Designing a minibinder against a GNAT family acetyltransferase

The target, a GNAT family acetyltransferase from Lactobacillales: MIRNVKEIDGIAIQRLNKDQLGYDYPLNKTNKNLKRLLNDSRHHYMLVFEDDNTKKVNGYVHAELYEETYFDPMFNILALAVDATSQNKGIGKQLMLKVEKIAKNCGVSSIRLNSGESRLGAHEFYKKLGYVNNKSQKRFEKTLD

The starting binder, 91 residues long: RGIRVEREGDKKLIYVDVLPDYTEEDWEAILDIVKELFEEFLEENGIEDDLDDEEFHVILHFIDEDGDLDVTFESFGEFKVYAEEMIAELQ

All structures and binding outcomes here are computed predictions, and none comes from an experiment.

The site is mostly helical, with the target's hydrophobic Ile8, Ile11 and Leu27 among its positively charged Lys6, Arg15, Lys32 and Lys35. The binder meets it with a loop (Asp64, Gly67), strand 4 (Leu69, Val71, Phe73) and helix 2 (Glu78, Val81, Tyr82, Glu85, Met86, Glu89). Each candidate is made from, and compared with, the best design so far, called the template.

What happens when D64N, L69E and F73M are made together?

Result: A large predicted loss. In the template, loop residue Asp64 hydrogen-bonds to target Asn28 and forms a salt bridge with target Lys32. On strand 4, Leu69 rests against the target's Asn31, Lys32 and Lys35, and Phe73 against its Ile8. The candidate has no reliable bound arrangement, and the three effects cannot be separated here.

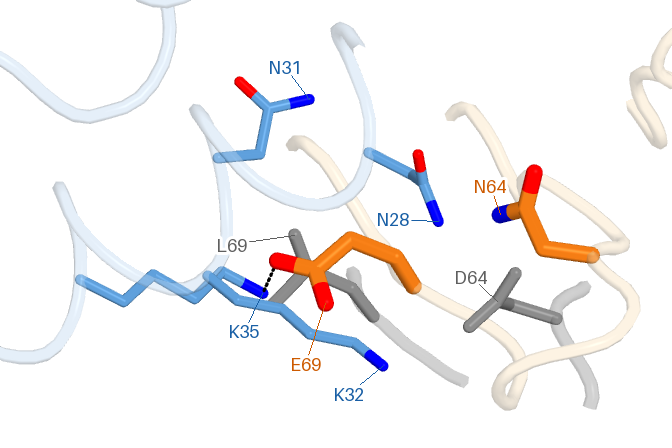
L69E and D64N beside target Asn28, Asn31, Lys32 and Lys35, with old side chains gray, new ones orange and target residues blue. Throughout, dashed lines are the polar contacts of just the one model drawn; the description keeps to bonds found in a majority of the models.

How does E78N, in helix 2, fare?

Result: Predicted affinity decreases sharply. Binder Glu78 pairs with target Lys6 and lies against target Ile8. Asparagine is shorter and neutral, so it probably serves neither role well, and the binder can no longer be placed with confidence.

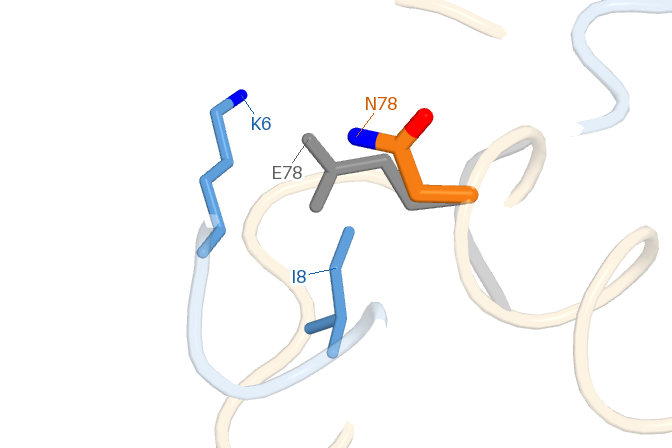
E78N laid onto the template's pose, with target Lys6 and Ile8.

What does E85R do, further along that helix?

Result: It is predicted to be severely damaging. Binder Glu85 contacts the target's Ile11, Ala12 and Arg15, forming a salt bridge with the last. Arginine would turn that attraction into repulsion, which may be why no convincing complex emerges.

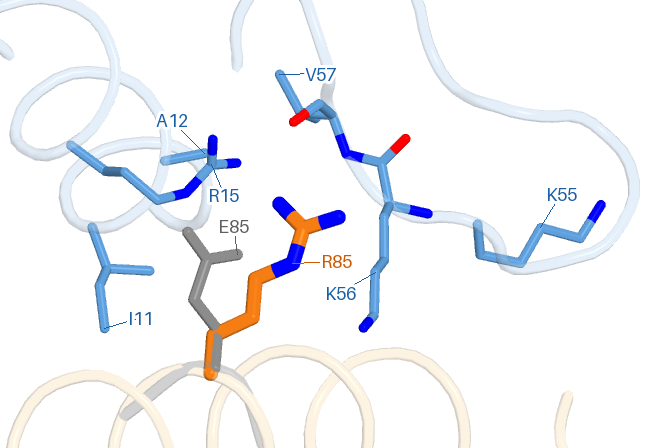
E85R laid onto the template's pose, near target Ile11, Ala12, Arg15 and Lys55.

What about L69E by itself?

Result: The predicted loss is large. Binder Leu69 lies along target Lys32 and Lys35, yet an acid here leaves the binding mode uncertain. The likely lesson is that lysines offer hydrocarbon stems as well as charged tips, and this position uses the stems.

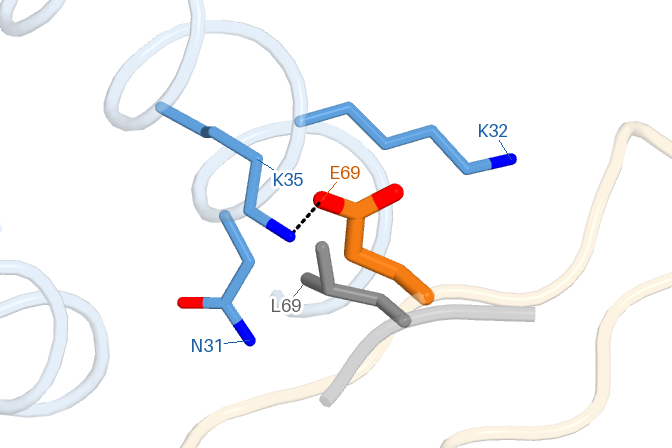
L69E with target Asn31, Lys32 and Lys35.

How does the same position respond to L69F?

Result: Predicted affinity decreases. Binder Phe69 keeps contact with the target's Asn31 and Lys32 but trades its Lys35 for Asn28. Staying hydrophobic seems to preserve the interface, though the flat ring apparently fits less well than leucine.

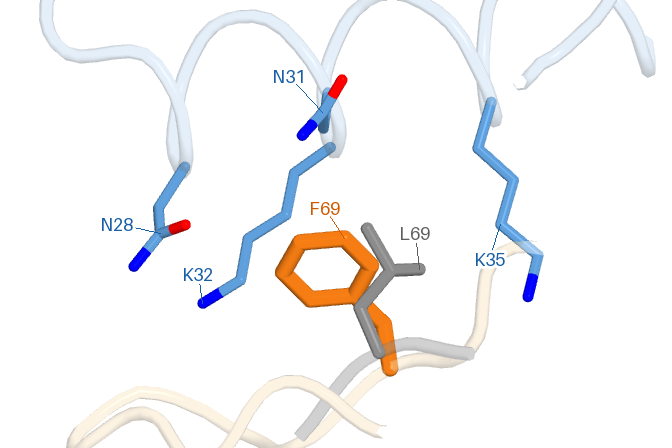
L69F among target Asn28, Asn31, Lys32 and Lys35.

What follows from V71L, on strand 4?

Result: A predicted gain, and this candidate becomes the template. Binder Val71 touches target Ile8, whereas Leu71 settles against target Glu7. The longer side chain may reach the target helix more comfortably, although the exchange of partners does not itself explain the gain.

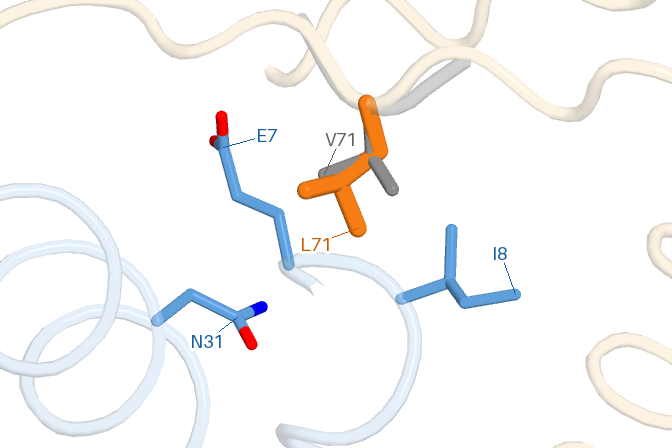
V71L with target Glu7, Ile8 and Asn31.

What is the effect of V81F, in helix 2?

Result: Predicted affinity decreases greatly. Binder Val81 meets Lys55 in a target loop, and Phe81 reaches target Thr54 as well, but binder Glu85 loses contact with target Ala12. The bulky ring may be nudging helix 2 out of position, so an added contact need not be a benefit.

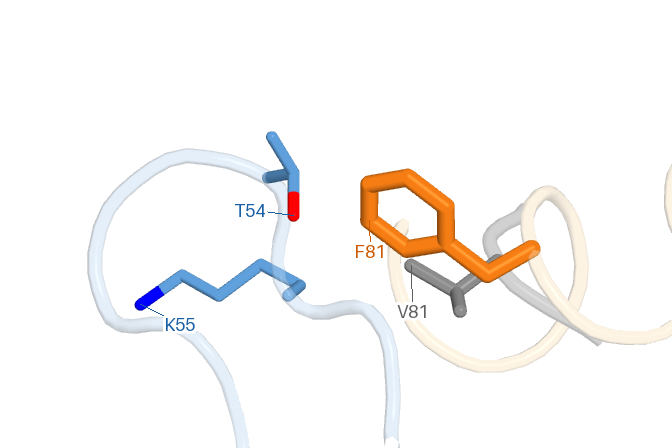
V81F beside target Thr54 and Lys55.

How does strand 4 take F73W?

Result: The substitution is predicted to be highly damaging. Binder Phe73 sits against target Ile8, while the tryptophan candidate has no dependable pose. The larger double ring may not fit the available space.

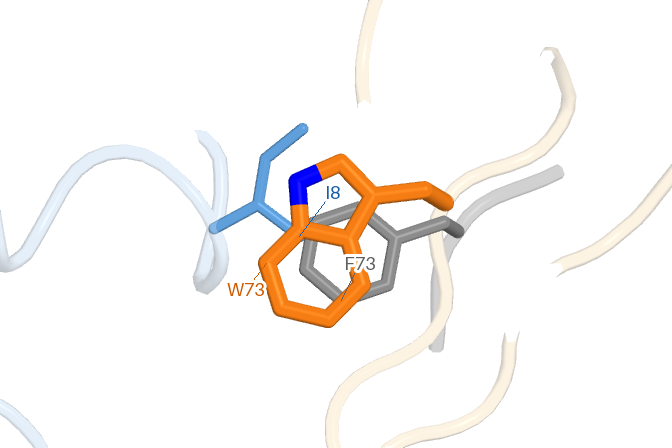
F73W next to target Ile8.

What comes of combining L19Y, E85A and M86T?

Result: There is a large predicted loss. Binder Leu19, in a loop, has no lasting contact with the target. Ala85 cannot keep the salt bridge to target Arg15, and Thr86 has less reach than the methionine that spans target Ile11 and Leu27. The helix substitutions are the likelier causes, but the complex is too uncertain to inspect and neither is tested alone.

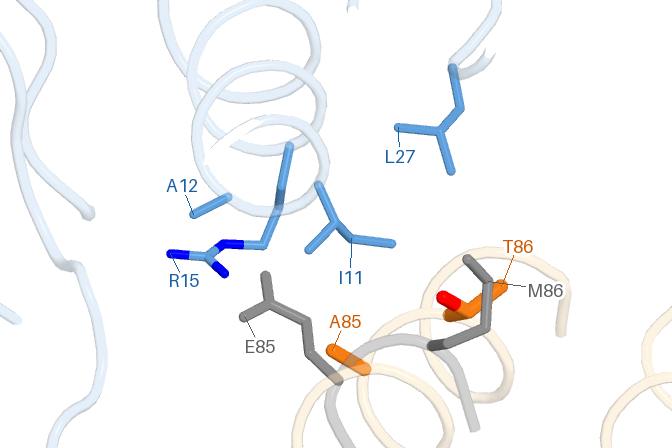
E85A and M86T with target Ile11, Ala12, Arg15 and Leu27.

And K35F, L71V and M86I together?

Result: Predicted affinity decreases steeply. Binder position 35, in helix 1, makes no stable target contact in either form. Val71 touches target Glu7 and Ile8, Ile86 keeps target Ile11 but loses Leu27, and binder Glu89 gains contact with target Arg15. Undoing V71L and uncovering Leu27 may both contribute, in unknown shares.

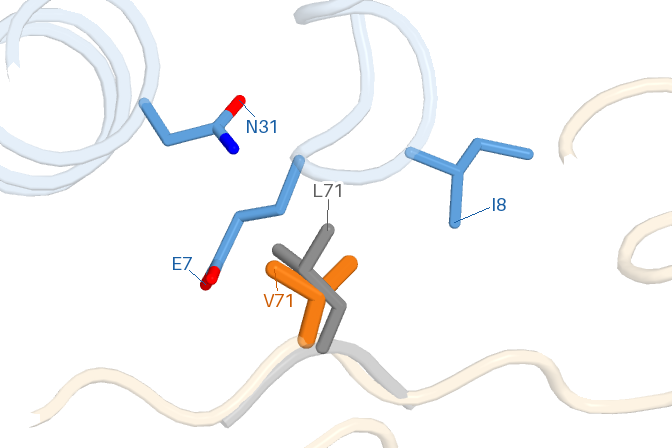
L71V with target Glu7, Ile8 and Asn31.

Where does L71G lead?

Result: To a large predicted loss. Glycine removes the side chain that meets target Glu7 and may also loosen strand 4. No trustworthy placement of the binder remains.

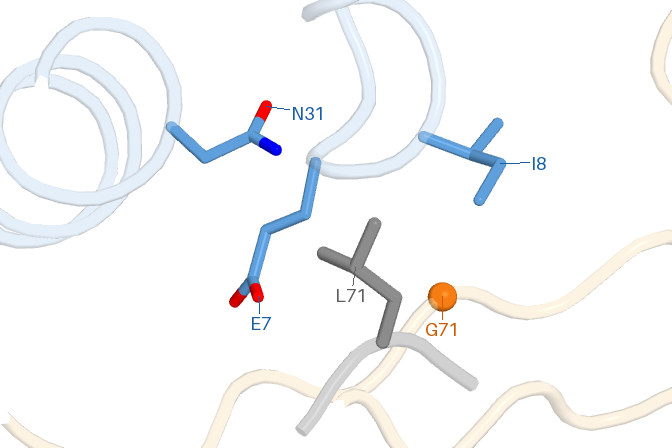
L71G near target Glu7, Ile8 and Asn31.

How does L71T compare with the template?

Result: It is predicted to be very damaging. Leucine's contact with target Glu7 gives way to an unresolved interface. Threonine has nearly the shape of valine, which does support a defined complex, so its polar hydroxyl is the probable difficulty.

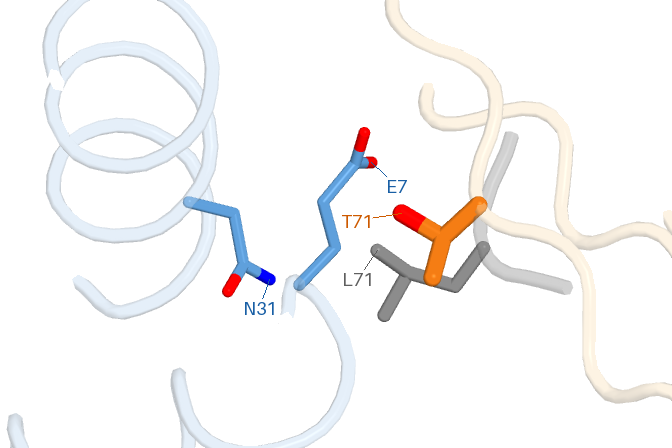
L71T beside target Glu7 and Asn31.

What does F73L change?

Result: Predicted affinity decreases. Binder Leu73 still touches target Ile8, but presumably covers it less fully than the ring does. Taken with F73W, this suggests that phenylalanine is close to the preferred size.

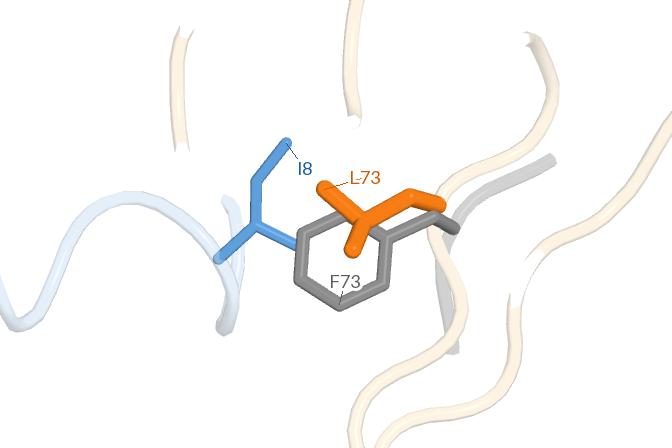
F73L with target Ile8.

Back in helix 2, what happens with E78L?

Result: A predicted loss. Binder Leu78 retains the contact with target Ile8 but cannot pair with target Lys6, and binder Glu85 slips away from target Ala12. Hydrophobic contact alone does not appear to replace the charge.

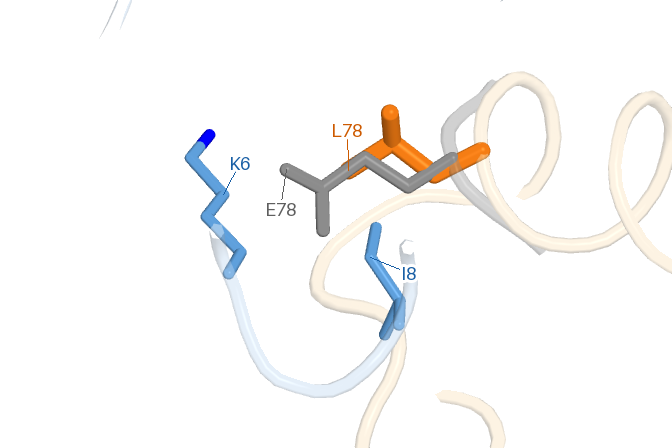
E78L beside target Lys6 and Ile8.

And with E78S?

Result: This is predicted to be damaging too. Binder Ser78 lacks the salt bridge and only grazes target Ile8, while Glu85 again loses target Ala12. All three replacements of Glu78 point to the value of its charge, though the contacts do not explain why asparagine, tried on the earlier template, costs the most.

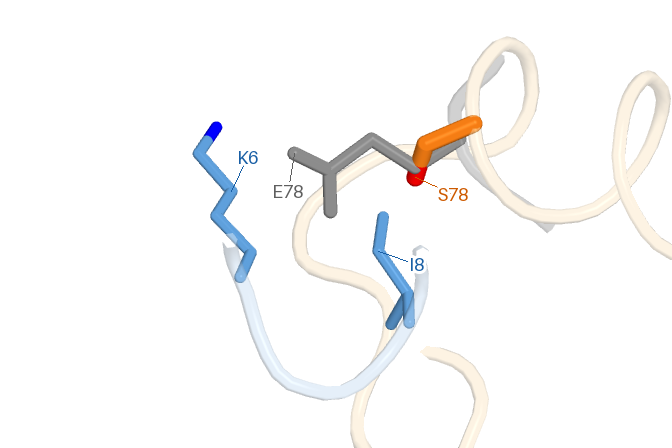
E78S with target Lys6 and Ile8.

How does a candidate carrying L69Q, D70N and E85Y fare?

Result: The predicted loss is severe. Gln69 puts a polar group where leucine meets target Asn31 and Lys35, Asn70 replaces an aspartate that merely brushes target Glu7, and Tyr85 removes the charge facing target Arg15. Positions 69 and 85 have each been sensitive alone, but without a credible complex the blame cannot be divided.

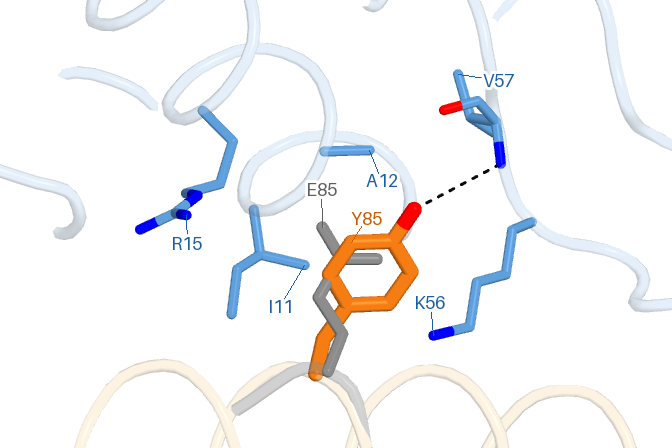
E85Y among target Ile11, Ala12, Arg15, Lys56 and Val57.

What does E89M do, near the binder's C terminus?

Result: Predicted affinity increases, and Met89 joins Leu71 in the template. Binder Glu89 pairs with target Lys18 in the starting design, but by this stage it only skims target Arg15. Methionine reaches target Leu27, which binder Met86 also touches. Extending this hydrophobic patch seems to outweigh the lost contact between binder Glu85 and target Ala12.

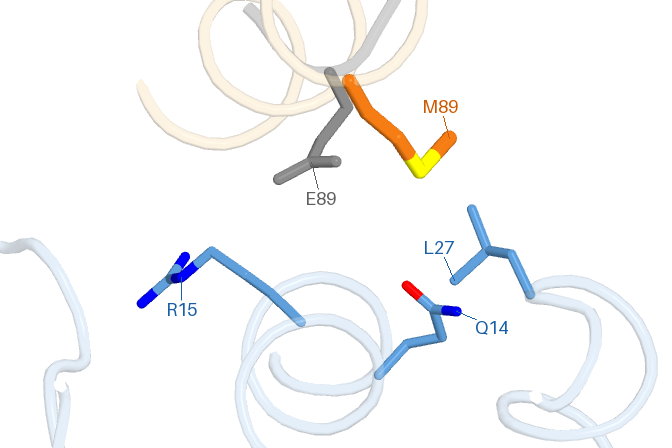
E89M with target Gln14, Arg15 and Leu27.

What is the combined effect of L31Y, I33D and L71I?

Result: The set is predicted to be advantageous, and all three enter the template. Binder positions 31 and 33, in helix 1, have no persistent target contact before or after. Ile71 touches the target's Glu7, Ile8 and Asn31, where leucine meets only Glu7, and binder Val81 regains contact with target Lys55. Isoleucine suits strands and is a plausible source of the gain, but no candidate isolates it.

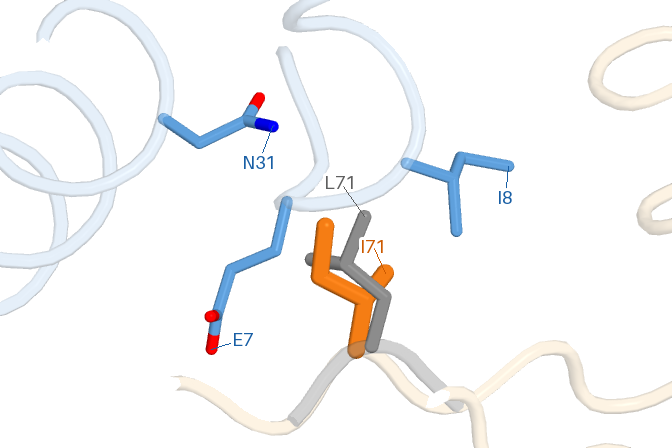
L71I with target Glu7, Ile8 and Asn31.

The best design overall carries L31Y, I33D, V71I and E89M relative to the start, with a large predicted gain and a confidently modelled interface. Its sequence is: RGIRVEREGDKKLIYVDVLPDYTEEDWEAIYDDVKELFEEFLEENGIEDDLDDEEFHVILHFIDEDGDLDITFESFGEFKVYAEEMIAMLQ

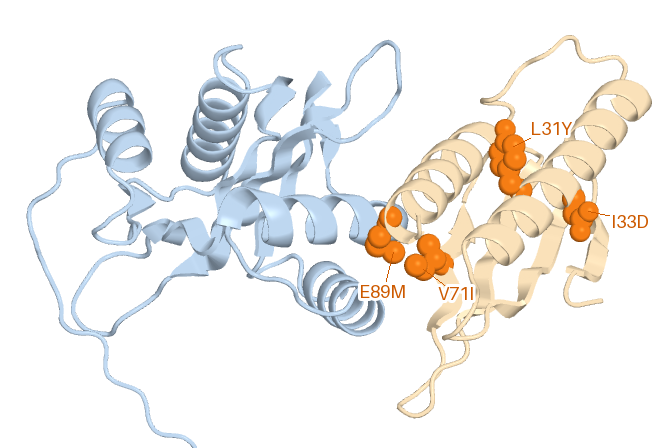
The whole final complex, with the target pale blue, the binder pale orange and side chains that differ from the start as orange spheres.

Against this target, the predictions favor closely fitted hydrophobic side chains supported by acids. On the binder's strand 4, they favor leucine at 69, isoleucine or leucine at 71, and phenylalanine at 73 over target Ile8. On helix 2, they favor a compact valine at 81 and methionine at 89 against target Leu27. Binder Tyr82 and Met86 cover target Ile11, though neither is varied alone.

The favored acids are binder Glu78 for target Lys6 and Glu85 for target Arg15. Binder Asp64, less directly tested, pairs with target Lys32, which also hydrogen-bonds to the binder's backbone at Asp66 and Gly67. The predictions argue against removing or reversing these charges, placing polar side chains at 69 or 71, shrinking 71 or 73, and adding bulkier rings at 69, 73 or 81.